# Shaping an antibody against a helix-turn-helix regulator

The target is a helix-turn-helix transcriptional regulator from Methylopumilus, or possibly one domain of it. The antibody Fv addresses a mostly helical site where hydrophobic side chains lie beside glutamates.

Target: MDDKHPLLISACEYIEINLHRKIMILELKQHTKCSERTLQLIFKKHLNKSPFQYIEEQRLLKAHELIKQYKQSKKITDIAHEAGFRHLGRFSVKFKKRFGVSASDLAKKDSN

Starting antibody: VH: QITLKESGPTLVKPTQTLTLTCTVSGFSLESRTAHWIRQPPGKALEWLGVIAGYTLRFYNAAFMSRLTITKDNSKNQVVLTMNNMDPVDTATYYCARTDLKIGSFAYWGQGTLVTVSS VL: DIQMTQSPSSLSASVGDRVTITCKASQDISDNLAWYQQKPGKAPKLLIYDASNRVTGVPDRFSGSGYGTDFTFTISSLQPEDIATYFCQQRYRTPFTFGQGTKLEIK

Co-folded model of the target and the binder:
């Protein structure tokens, strides 16, 4: 089986640029010029995630980064939307599950 | 207009750790994906590795044991760390980026010469 | 790793000449081949991608062809400003690899 590193790199770059908005599987297929099955297989093989699971993880990591950058200078709702989340209740649950701390508590954290 | 700029030390002693920073800028840049590529004096370019997104990393196996690439999107920075430097690692170090539609390295920093010497 | 072998290693030609540089990949890379120009002290400049596609703004005297393992880069009418080293590069798989370069000089 040939290594598909360049295809995966291309897909991940596309996802990063478009993270702020809904990403349809069709546009990933068109960008990478491969089937949905191939995308599922390369993401699973190299990242142990579906493309959707990868996108969600990237959004959570982006939200975490933005919260640490802005702290309390920007509303959590605005940060979540900037990271690409459309549903704040789901964001809050996923964020706490992923990082062990709520988004609002992370924003309040003051490292003197 | 995407631009890249390498910064860091120009002289490193053998066994020391090299840290180079690539600062990426552009009016509508949403991605801080960057590749590190070096060129020893008078020799071919050597691809070192890439980081894309928060978690995707590929490294050239020849450097993998000594090489870490990280990024901080809030600072528009991609950082190369290379341990246990040796005189053979003397090279011009570039950061470079592909264009999404072209797929090849369309954007290069000016490069920084790193000399490894006592 | 995929090795990229260029020939010739250096080349001297007159203004107006047709210049041809070849690049051979150690395995089939389809059309995943780029050509770069590098002037002394400068970063590489991408000229050709996917074996034959010219980057916007690159003069049409520069062209590329080939598929599989054998690739050709051509300057149809050499100009004084074309003095540089030219490299091929495969992007079929990591690690991405470059040819050793062809140094082009004008007589």
């Amino acid at each position: 089986m040939d290594d598909k590193h360049p295809l995966l790199i291309s897909a991940c770059e596309y996802i990063e640029i478009n993270l702020h908005r809904k990403i349809m599987i069709l546009e990933l297929k068109q960008h990478t010029k491969c089937s949905e099955r191939t995308l599922q297989l390369i993401f699973k093989k190299h990242l142990n995630k579906s493309p959707f699971q990868y996108i969600e993880e990237q959004r959570l990591l982006k939200a975490h980064e933005l919260i640490k950058q802005y702290k309390q200078s920007k509303k959590i709702t605005d940060i979540a939307h900037e990271a690409g989340f459309r549903h704040l209740g789901r964001f809050s649950v996923k964020f706490k599950k992923r990082f062990g701390v709520s988004a609002s508590d992370l924003a309040k954290k003051d490292s003197n | 207009q995407i631009t890249l700029k390498e910064s860091g030390p120009t002289l490193v002693k053998p066994t020391q750790t090299l840290t180079l920073t690539c600062t990426v800028s552009g009016f509508s840049l949403e991605s801080r994906t960057a590749h590190w590529i070096r060129q020893p004096p008078g020799k071919a370019l050597e691809w070192l590795g890439v980081i894309a997104g928060y978690t995707l990393r590929f490294y050239n196996a020849a450097f993998m044991s000594r090489l870490t690439i990280t990024k901080d999107n809030s600072k528009n920075q991609v950082v190369l760390t290379m341990n246990n430097m040796d005189p053979v690692d003397t090279a011009t170090y570039y950061c470079a980026r592909t264009d999404l539609k072209i797929g090849s390295f369309a954007y290069w920093g000016q490069g920084t010469l790193v000399t490894v010497s006592s | 790793d995929i090795q990229m072998t260029q020939s010739p290693s250096s080349l001297s030609a007159s203004v107006g000449d047709r210049v041809t540089i070849t690049c051979k990949a150690s395995q089939d890379i389809s059309d995943n081949l780029a050509w770069y120009q590098q002037k002394p002290g400068k970063a590489p400049k991408l000229l050709i991608y996917d074996a034959s596609n010219r980057v916007t703004g690159v003069p049409d005297r520069f062209s590329g062809s080939g598929y599989g393992t054998d690739f050709t880069f051509t300057i149809s009418s050499l100009q004084p400003e074309d003095i540089a080293t030219y490299f091929c590069q495969q992007r079929y798989r990591t690690p991405f690899t470059f040819g050793q370069g062809t140094k082009l000089e004008i007589k």

All structures and effects here are computed predictions about the interface, not measurements. Antibody residues carry VH or VL, and numbering runs sequentially along each chain. Each design is made from and compared with the reference, the best so far, which is initially the starting antibody.

## The hydrophobic patch and neighboring glutamates

What happens with VH F58→D in CDR-H2 and VH T98→N in CDR-H3? Predicted affinity falls sharply. In the reference, the phenylalanine rests against target H5, L8 and I9, and the threonine hydrogen-bonds to target E13. The variant cannot be placed reliably. A charge probably suits that patch poorly, but either change could be responsible.

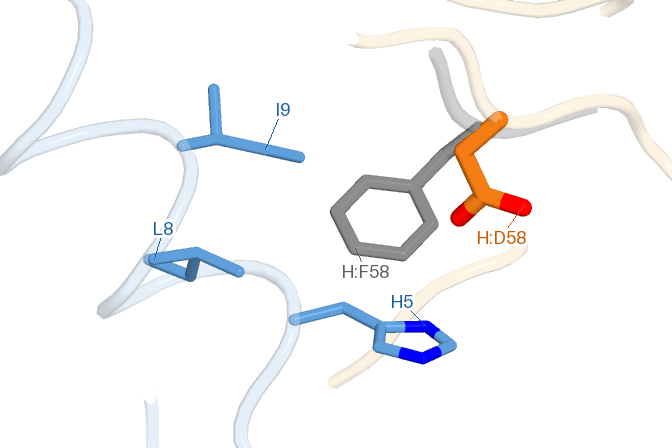
VH F58→D overlaid on the reference pose, with the old side chain gray, the new orange, and target H5, L8 and I9 blue. Only one of the repeated predictions is pictured each time, with dashes for its possible hydrogen bonds; the discussion ignores those that don't recur across predictions.

How does VH L56→D in CDR-H2 fare with VL Y92→W in CDR-L3? Predicted affinity falls steeply, and no dependable pose emerges. The leucine nestles against target L8, I9 and C12, while the tyrosine only grazes target P6. Replacing hydrophobic packing with a carboxylate seems the likelier cause.

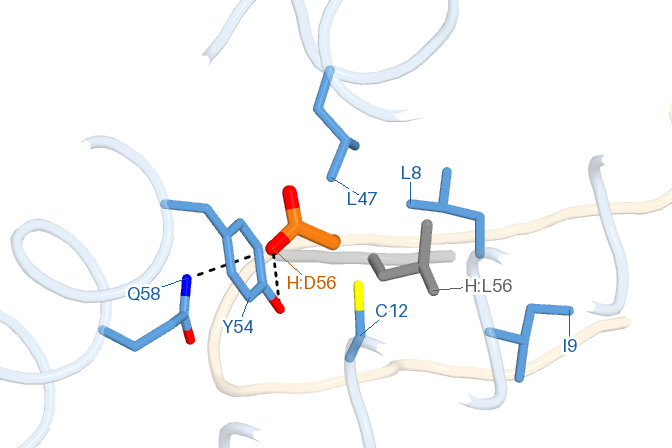
VH L56→D beside target L8, I9 and C12.

What about VH T33→Y in CDR-H1 with VH F58→T? The fall in predicted affinity is large, and the placement uncertain. VH T33 touches target E13 and hydrogen-bonds to target E16. Tyrosine may crowd that spot, while threonine at VH 58 offers less hydrophobic surface.

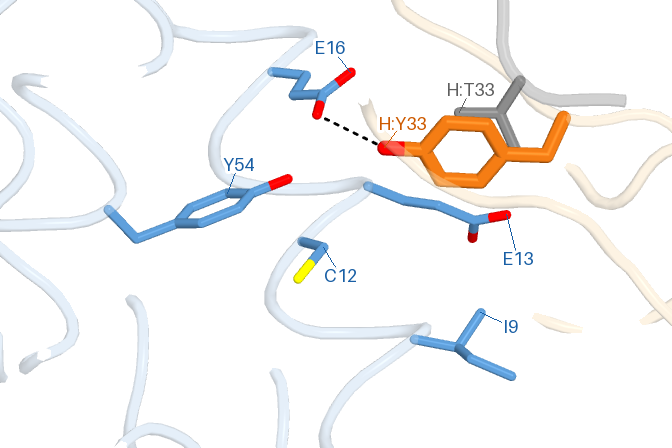
VH T33→Y near target C12, E13 and E16.

And VH T33→E alone? Predicted affinity again falls sharply. There is no trustworthy pose to inspect, but trading a small hydroxyl-bearing side chain for an acid beside target E13 and E16 plausibly brings both crowding and repulsion.

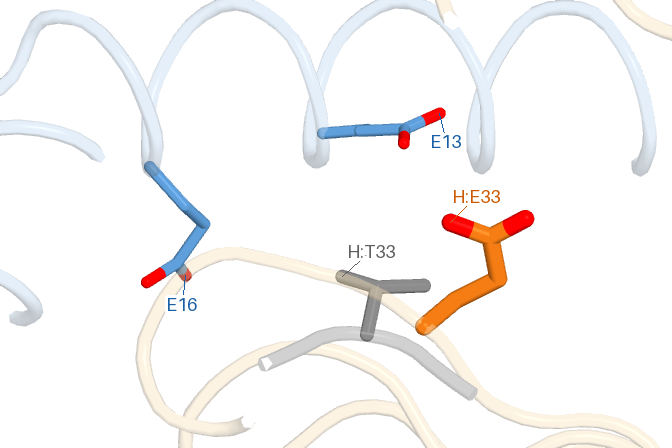
VH T33→E with target E13 and E16.

What does VH V50→W do in CDR-H2? Predicted affinity falls far below the reference. Valine sits against target I9, whereas the tryptophan variant finds no convincing fit. The large ring probably needs more room than this position offers.

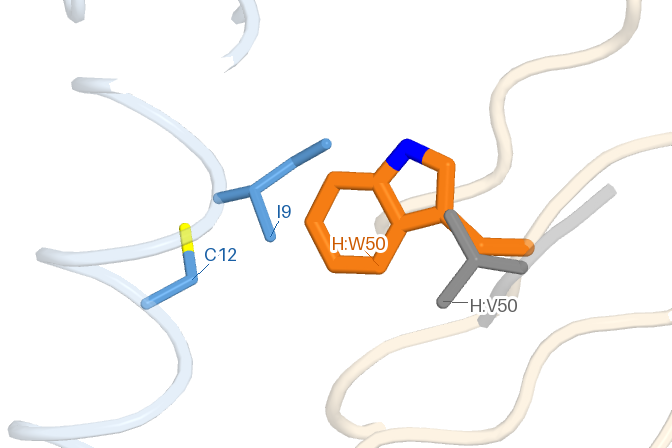
VH V50→W beside target I9 and C12.

What follows from VH R32→Q in CDR-H1? Predicted affinity rises, and this design becomes the reference. Both residues hydrogen-bond to target E16 through their backbone, so the contacts do not explain the neutral side chain's advantage.

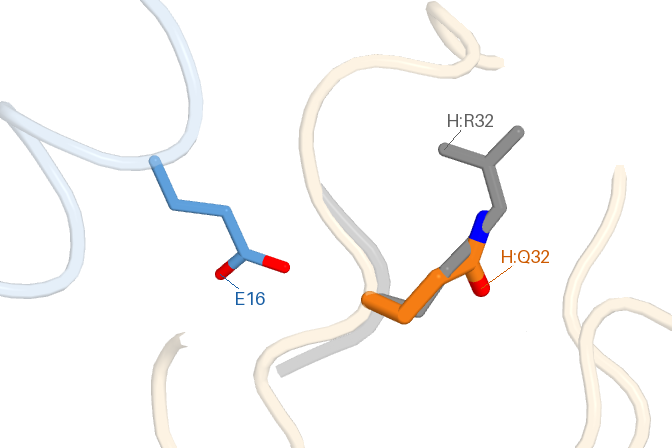
VH R32→Q near target E16.

How do VH F58→T and VH T98→E work together? Predicted affinity falls heavily, with no reliable pose. Threonine may cover target H5, L8, I9 and H46 less well than the ring, and glutamate may repel target E13, the hydrogen-bond partner of VH T98.

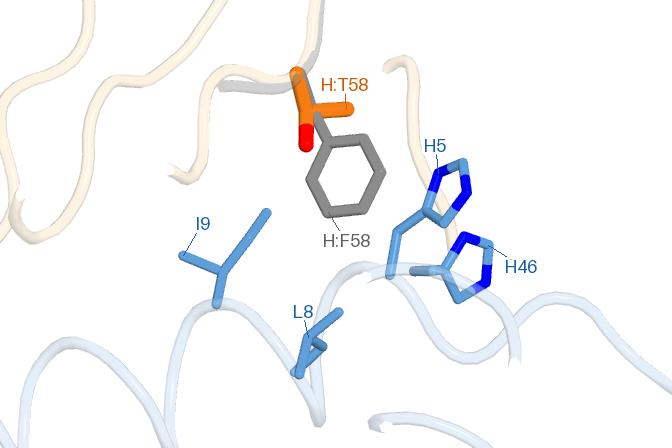
VH F58→T overlaid on the reference pose near target H5, L8, I9 and H46.

What if VH F58→I accompanies VL F96→W in CDR-L3? Predicted affinity holds about level, so the reference stays. Isoleucine keeps target H5 and I9 but gives up L8 and H46. Tryptophan adds target I9 to the existing contact with target P6. Both positions remain hydrophobic, which may explain the tolerance.

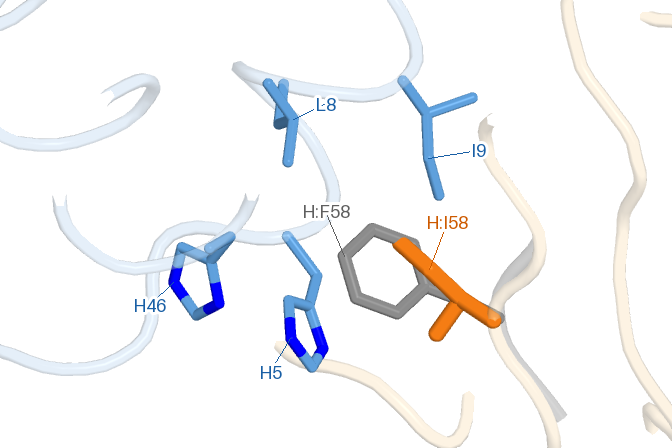
VH F58→I with target H5, L8, I9 and H46.

## The target's N-terminus and the rim of the site

What comes of VL R93→P and VL T94→N in CDR-L3? Predicted affinity falls. Proline meets target D3, whereas arginine only brushes target P6. Asparagine preserves threonine's hydrogen bond to target H5 and its packing against target H5 and P6. These contacts leave the decline unexplained.

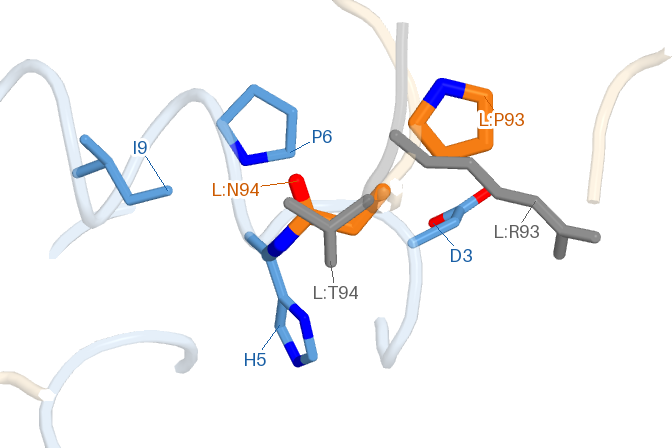
VL R93→P and VL T94→N near target D3, H5 and P6.

How about VH Q32→W with VL D50→Y in CDR-L2? Predicted affinity falls a long way, and the pose becomes uncertain. The glutamine's backbone bonds to target E16, and the aspartate scarcely reaches target K33. Either bulky aromatic replacement could disturb the fit.

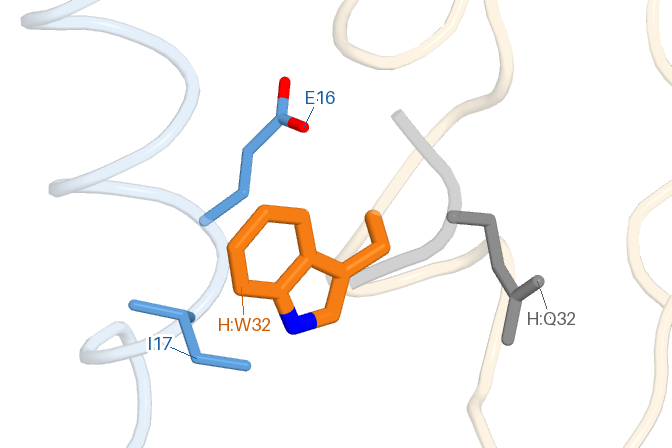
VH Q32→W beside target E16 and I17.

What if VL R93→F is paired with VL T94→N? Predicted affinity falls. Phenylalanine reaches target D3, and asparagine adds a backbone hydrogen bond there, keeping its bond to target H5 but leaving target P6. Both designs with this asparagine decline, which casts suspicion on it without isolating it.

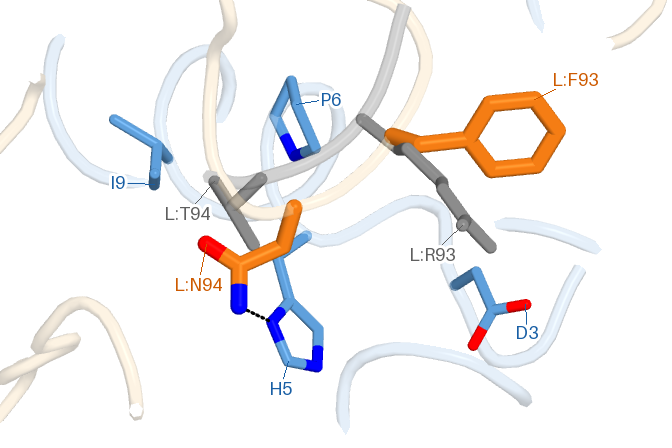
VL R93→F and VL T94→N near target D3, H5 and P6.

What do VH G103→K in CDR-H3 and VL Y92→G bring? Predicted affinity rises, and both enter the reference. The VH glycine has no lasting contact, but lysine lies against target H31 and hydrogen-bonds to its backbone. VH H35 also gains a bond to target E13, while VL 92 still just skims target P6. Lysine's reach is a plausible explanation, though neither change is tested alone.

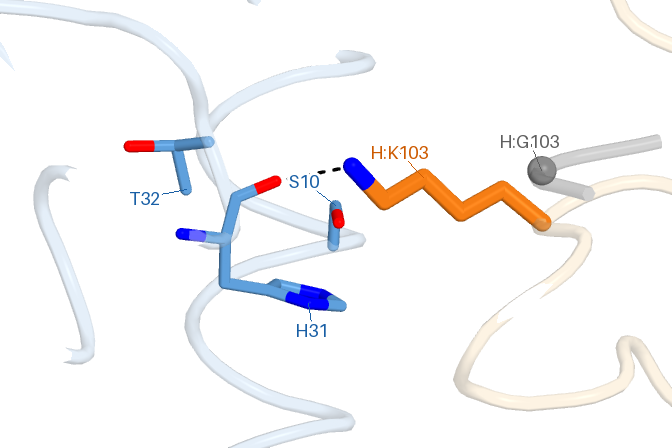
VH G103→K with target S10, H31 and T32.

## The surfaces facing CDR-H2 and CDR-L3

What is the effect of VH A52→G with VH G53→S in CDR-H2? Predicted affinity falls sharply. Most of alanine's light contacts disappear. Serine adds a hydrogen bond to target E16 alongside the existing backbone one, but VH Q32 and VH T33 lose theirs. Disturbing this network may outweigh the gains, which include a salt bridge from VL D50 to target K33.

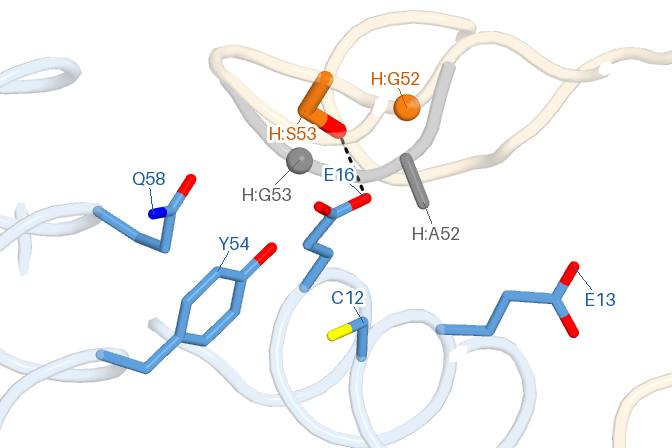
VH A52→G and VH G53→S near target C12, E13 and E16.

How does VH F58→I fare alongside VL R93→S? Predicted affinity is essentially unchanged, and neither change is kept. Isoleucine retains target H5 and I9 but loses L8, while serine turns a faint contact with target D3 into a hydrogen bond. The effects may be small or may cancel.

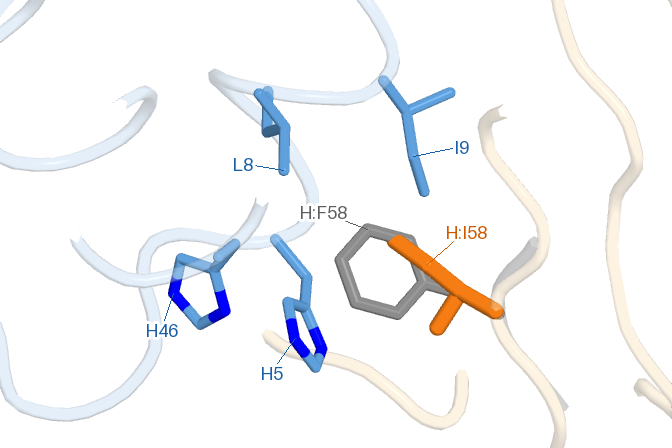
VH F58→I beside target H5, L8, I9 and H46.

What about VH G53→H and VH Y54→D in CDR-H2? A steep fall in predicted affinity follows. Histidine bonds to target Y54 in place of glycine's backbone bond to target E16. The antibody's tyrosine spans target Q58, L61, K62 and E65, whereas aspartate makes no stable contact. VH Q32 and VH T33 also release target E16, so both regions probably suffer.

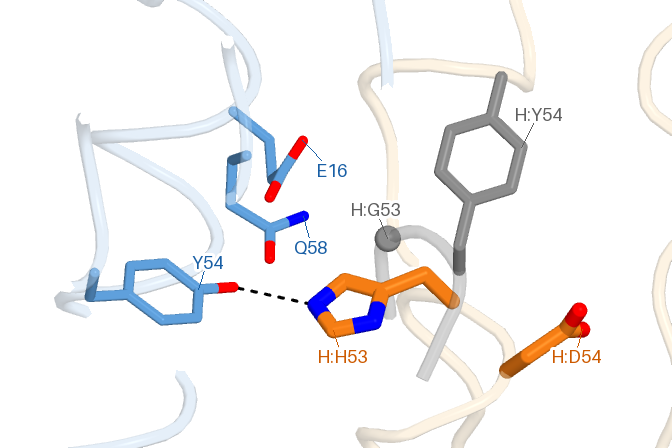
VH G53→H and VH Y54→D near target E16, Y54 and Q58, with the reference overlaid on the new pose.

And VH Y54→K with VH T98→N? Predicted affinity falls greatly. Lysine touches target L61 and forms a salt bridge with target E65, but lacks tyrosine's contacts with target Q58 and K62. Asparagine keeps the bond to target E13, suggesting that the missing ring matters more.

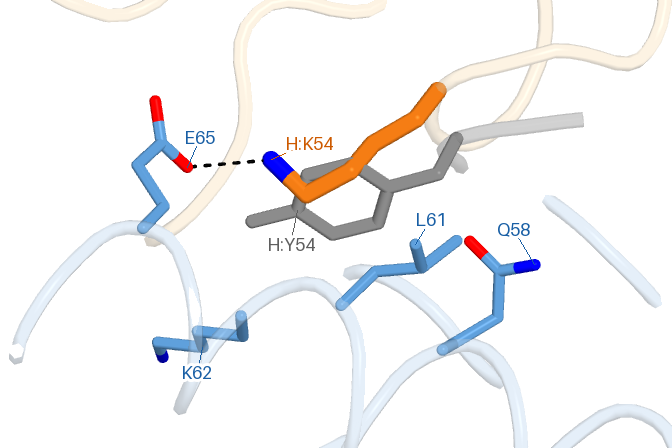
VH Y54→K with target Q58, L61, K62 and E65.

What happens when VH E30→N in CDR-H1 joins VH F58→I? Predicted affinity rises, making this the reference. Asparagine touches target I17 as glutamate does, and isoleucine again keeps target H5 and I9. VH R97 gains a salt bridge to target E13 as VH H35 lets go, and CDR-L3 engages target D2. Removing an acid near an acidic surface may help, though the pair shares the credit.

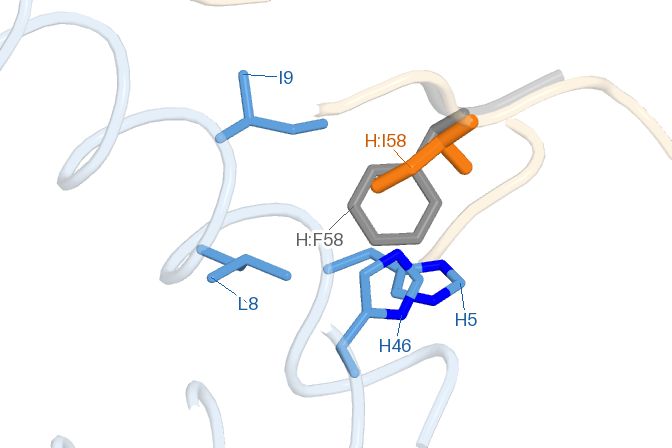
VH F58→I among target H5, L8, I9 and H46.

What results from VL R91→V and VL T94→K in CDR-L3? Predicted affinity falls sharply. Valine, like arginine, hardly contacts target P6. Lysine still leans on target H5 but lacks threonine's hydrogen bonds to it and to the target D2 backbone. These losses, and that of the VH R97 salt bridge, may explain the drop.

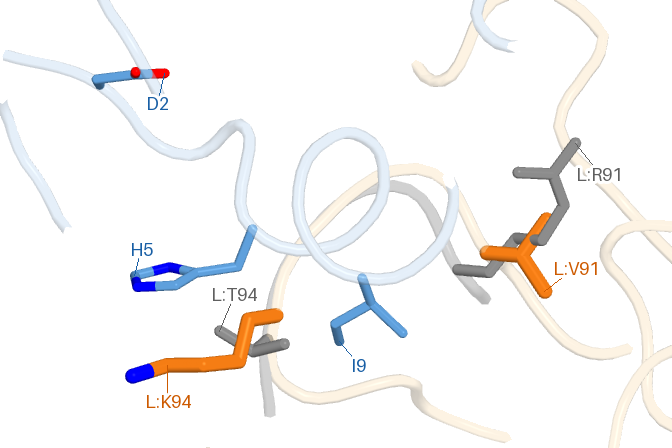
VL R91→V and VL T94→K near target D2, H5 and I9.

## The whole interface

The best design carries VH E30→N, R32→Q, F58→I and G103→K, plus VL Y92→G. Its predicted affinity is far above the starting antibody's.

Final antibody: VH: QITLKESGPTLVKPTQTLTLTCTVSGFSLNSQTAHWIRQPPGKALEWLGVIAGYTLRIYNAAFMSRLTITKDNSKNQVVLTMNNMDPVDTATYYCARTDLKIKSFAYWGQGTLVTVSS VL: DIQMTQSPSSLSASVGDRVTITCKASQDISDNLAWYQQKPGKAPKLLIYDASNRVTGVPDRFSGSGYGTDFTFTISSLQPEDIATYFCQQRGRTPFTFGQGTKLEIK

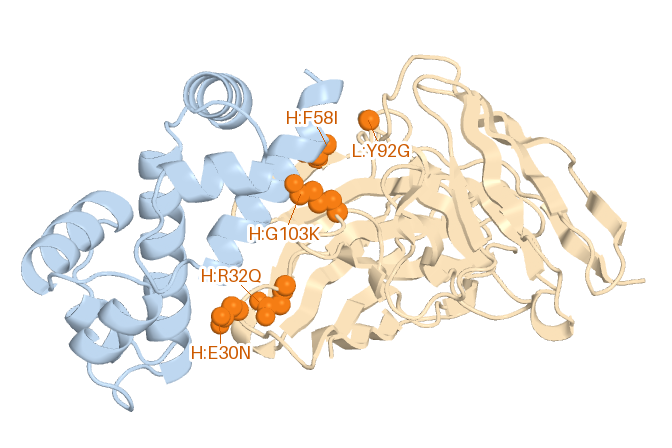
The final complex, with the target pale blue, the antibody pale orange and changed side chains as orange spheres.

Against the patch around target I9, the predictions favor hydrophobic side chains of fitting size: valine at VH 50, leucine at VH 56, and isoleucine or phenylalanine at VH 58. Around target E13 and E16, they favor small hydrogen-bonding residues, VH T33, VH G53 and VH T98, with neutral amides at VH 30 and 32. Farther out, the preferred design keeps aromatic VH Y54 across target Q58 to E65, places VL T94 at target H5, and extends VH K103 to the backbone of target H31.

The predictions argue against acids facing the hydrophobic patch or the glutamates, bulky rings at VH 32, 33 and 50, and new contacts that cost the network around target E16. Most of these preferences rest on paired changes, so the evidence is firmest for the single changes at VH 32, 33 and 50.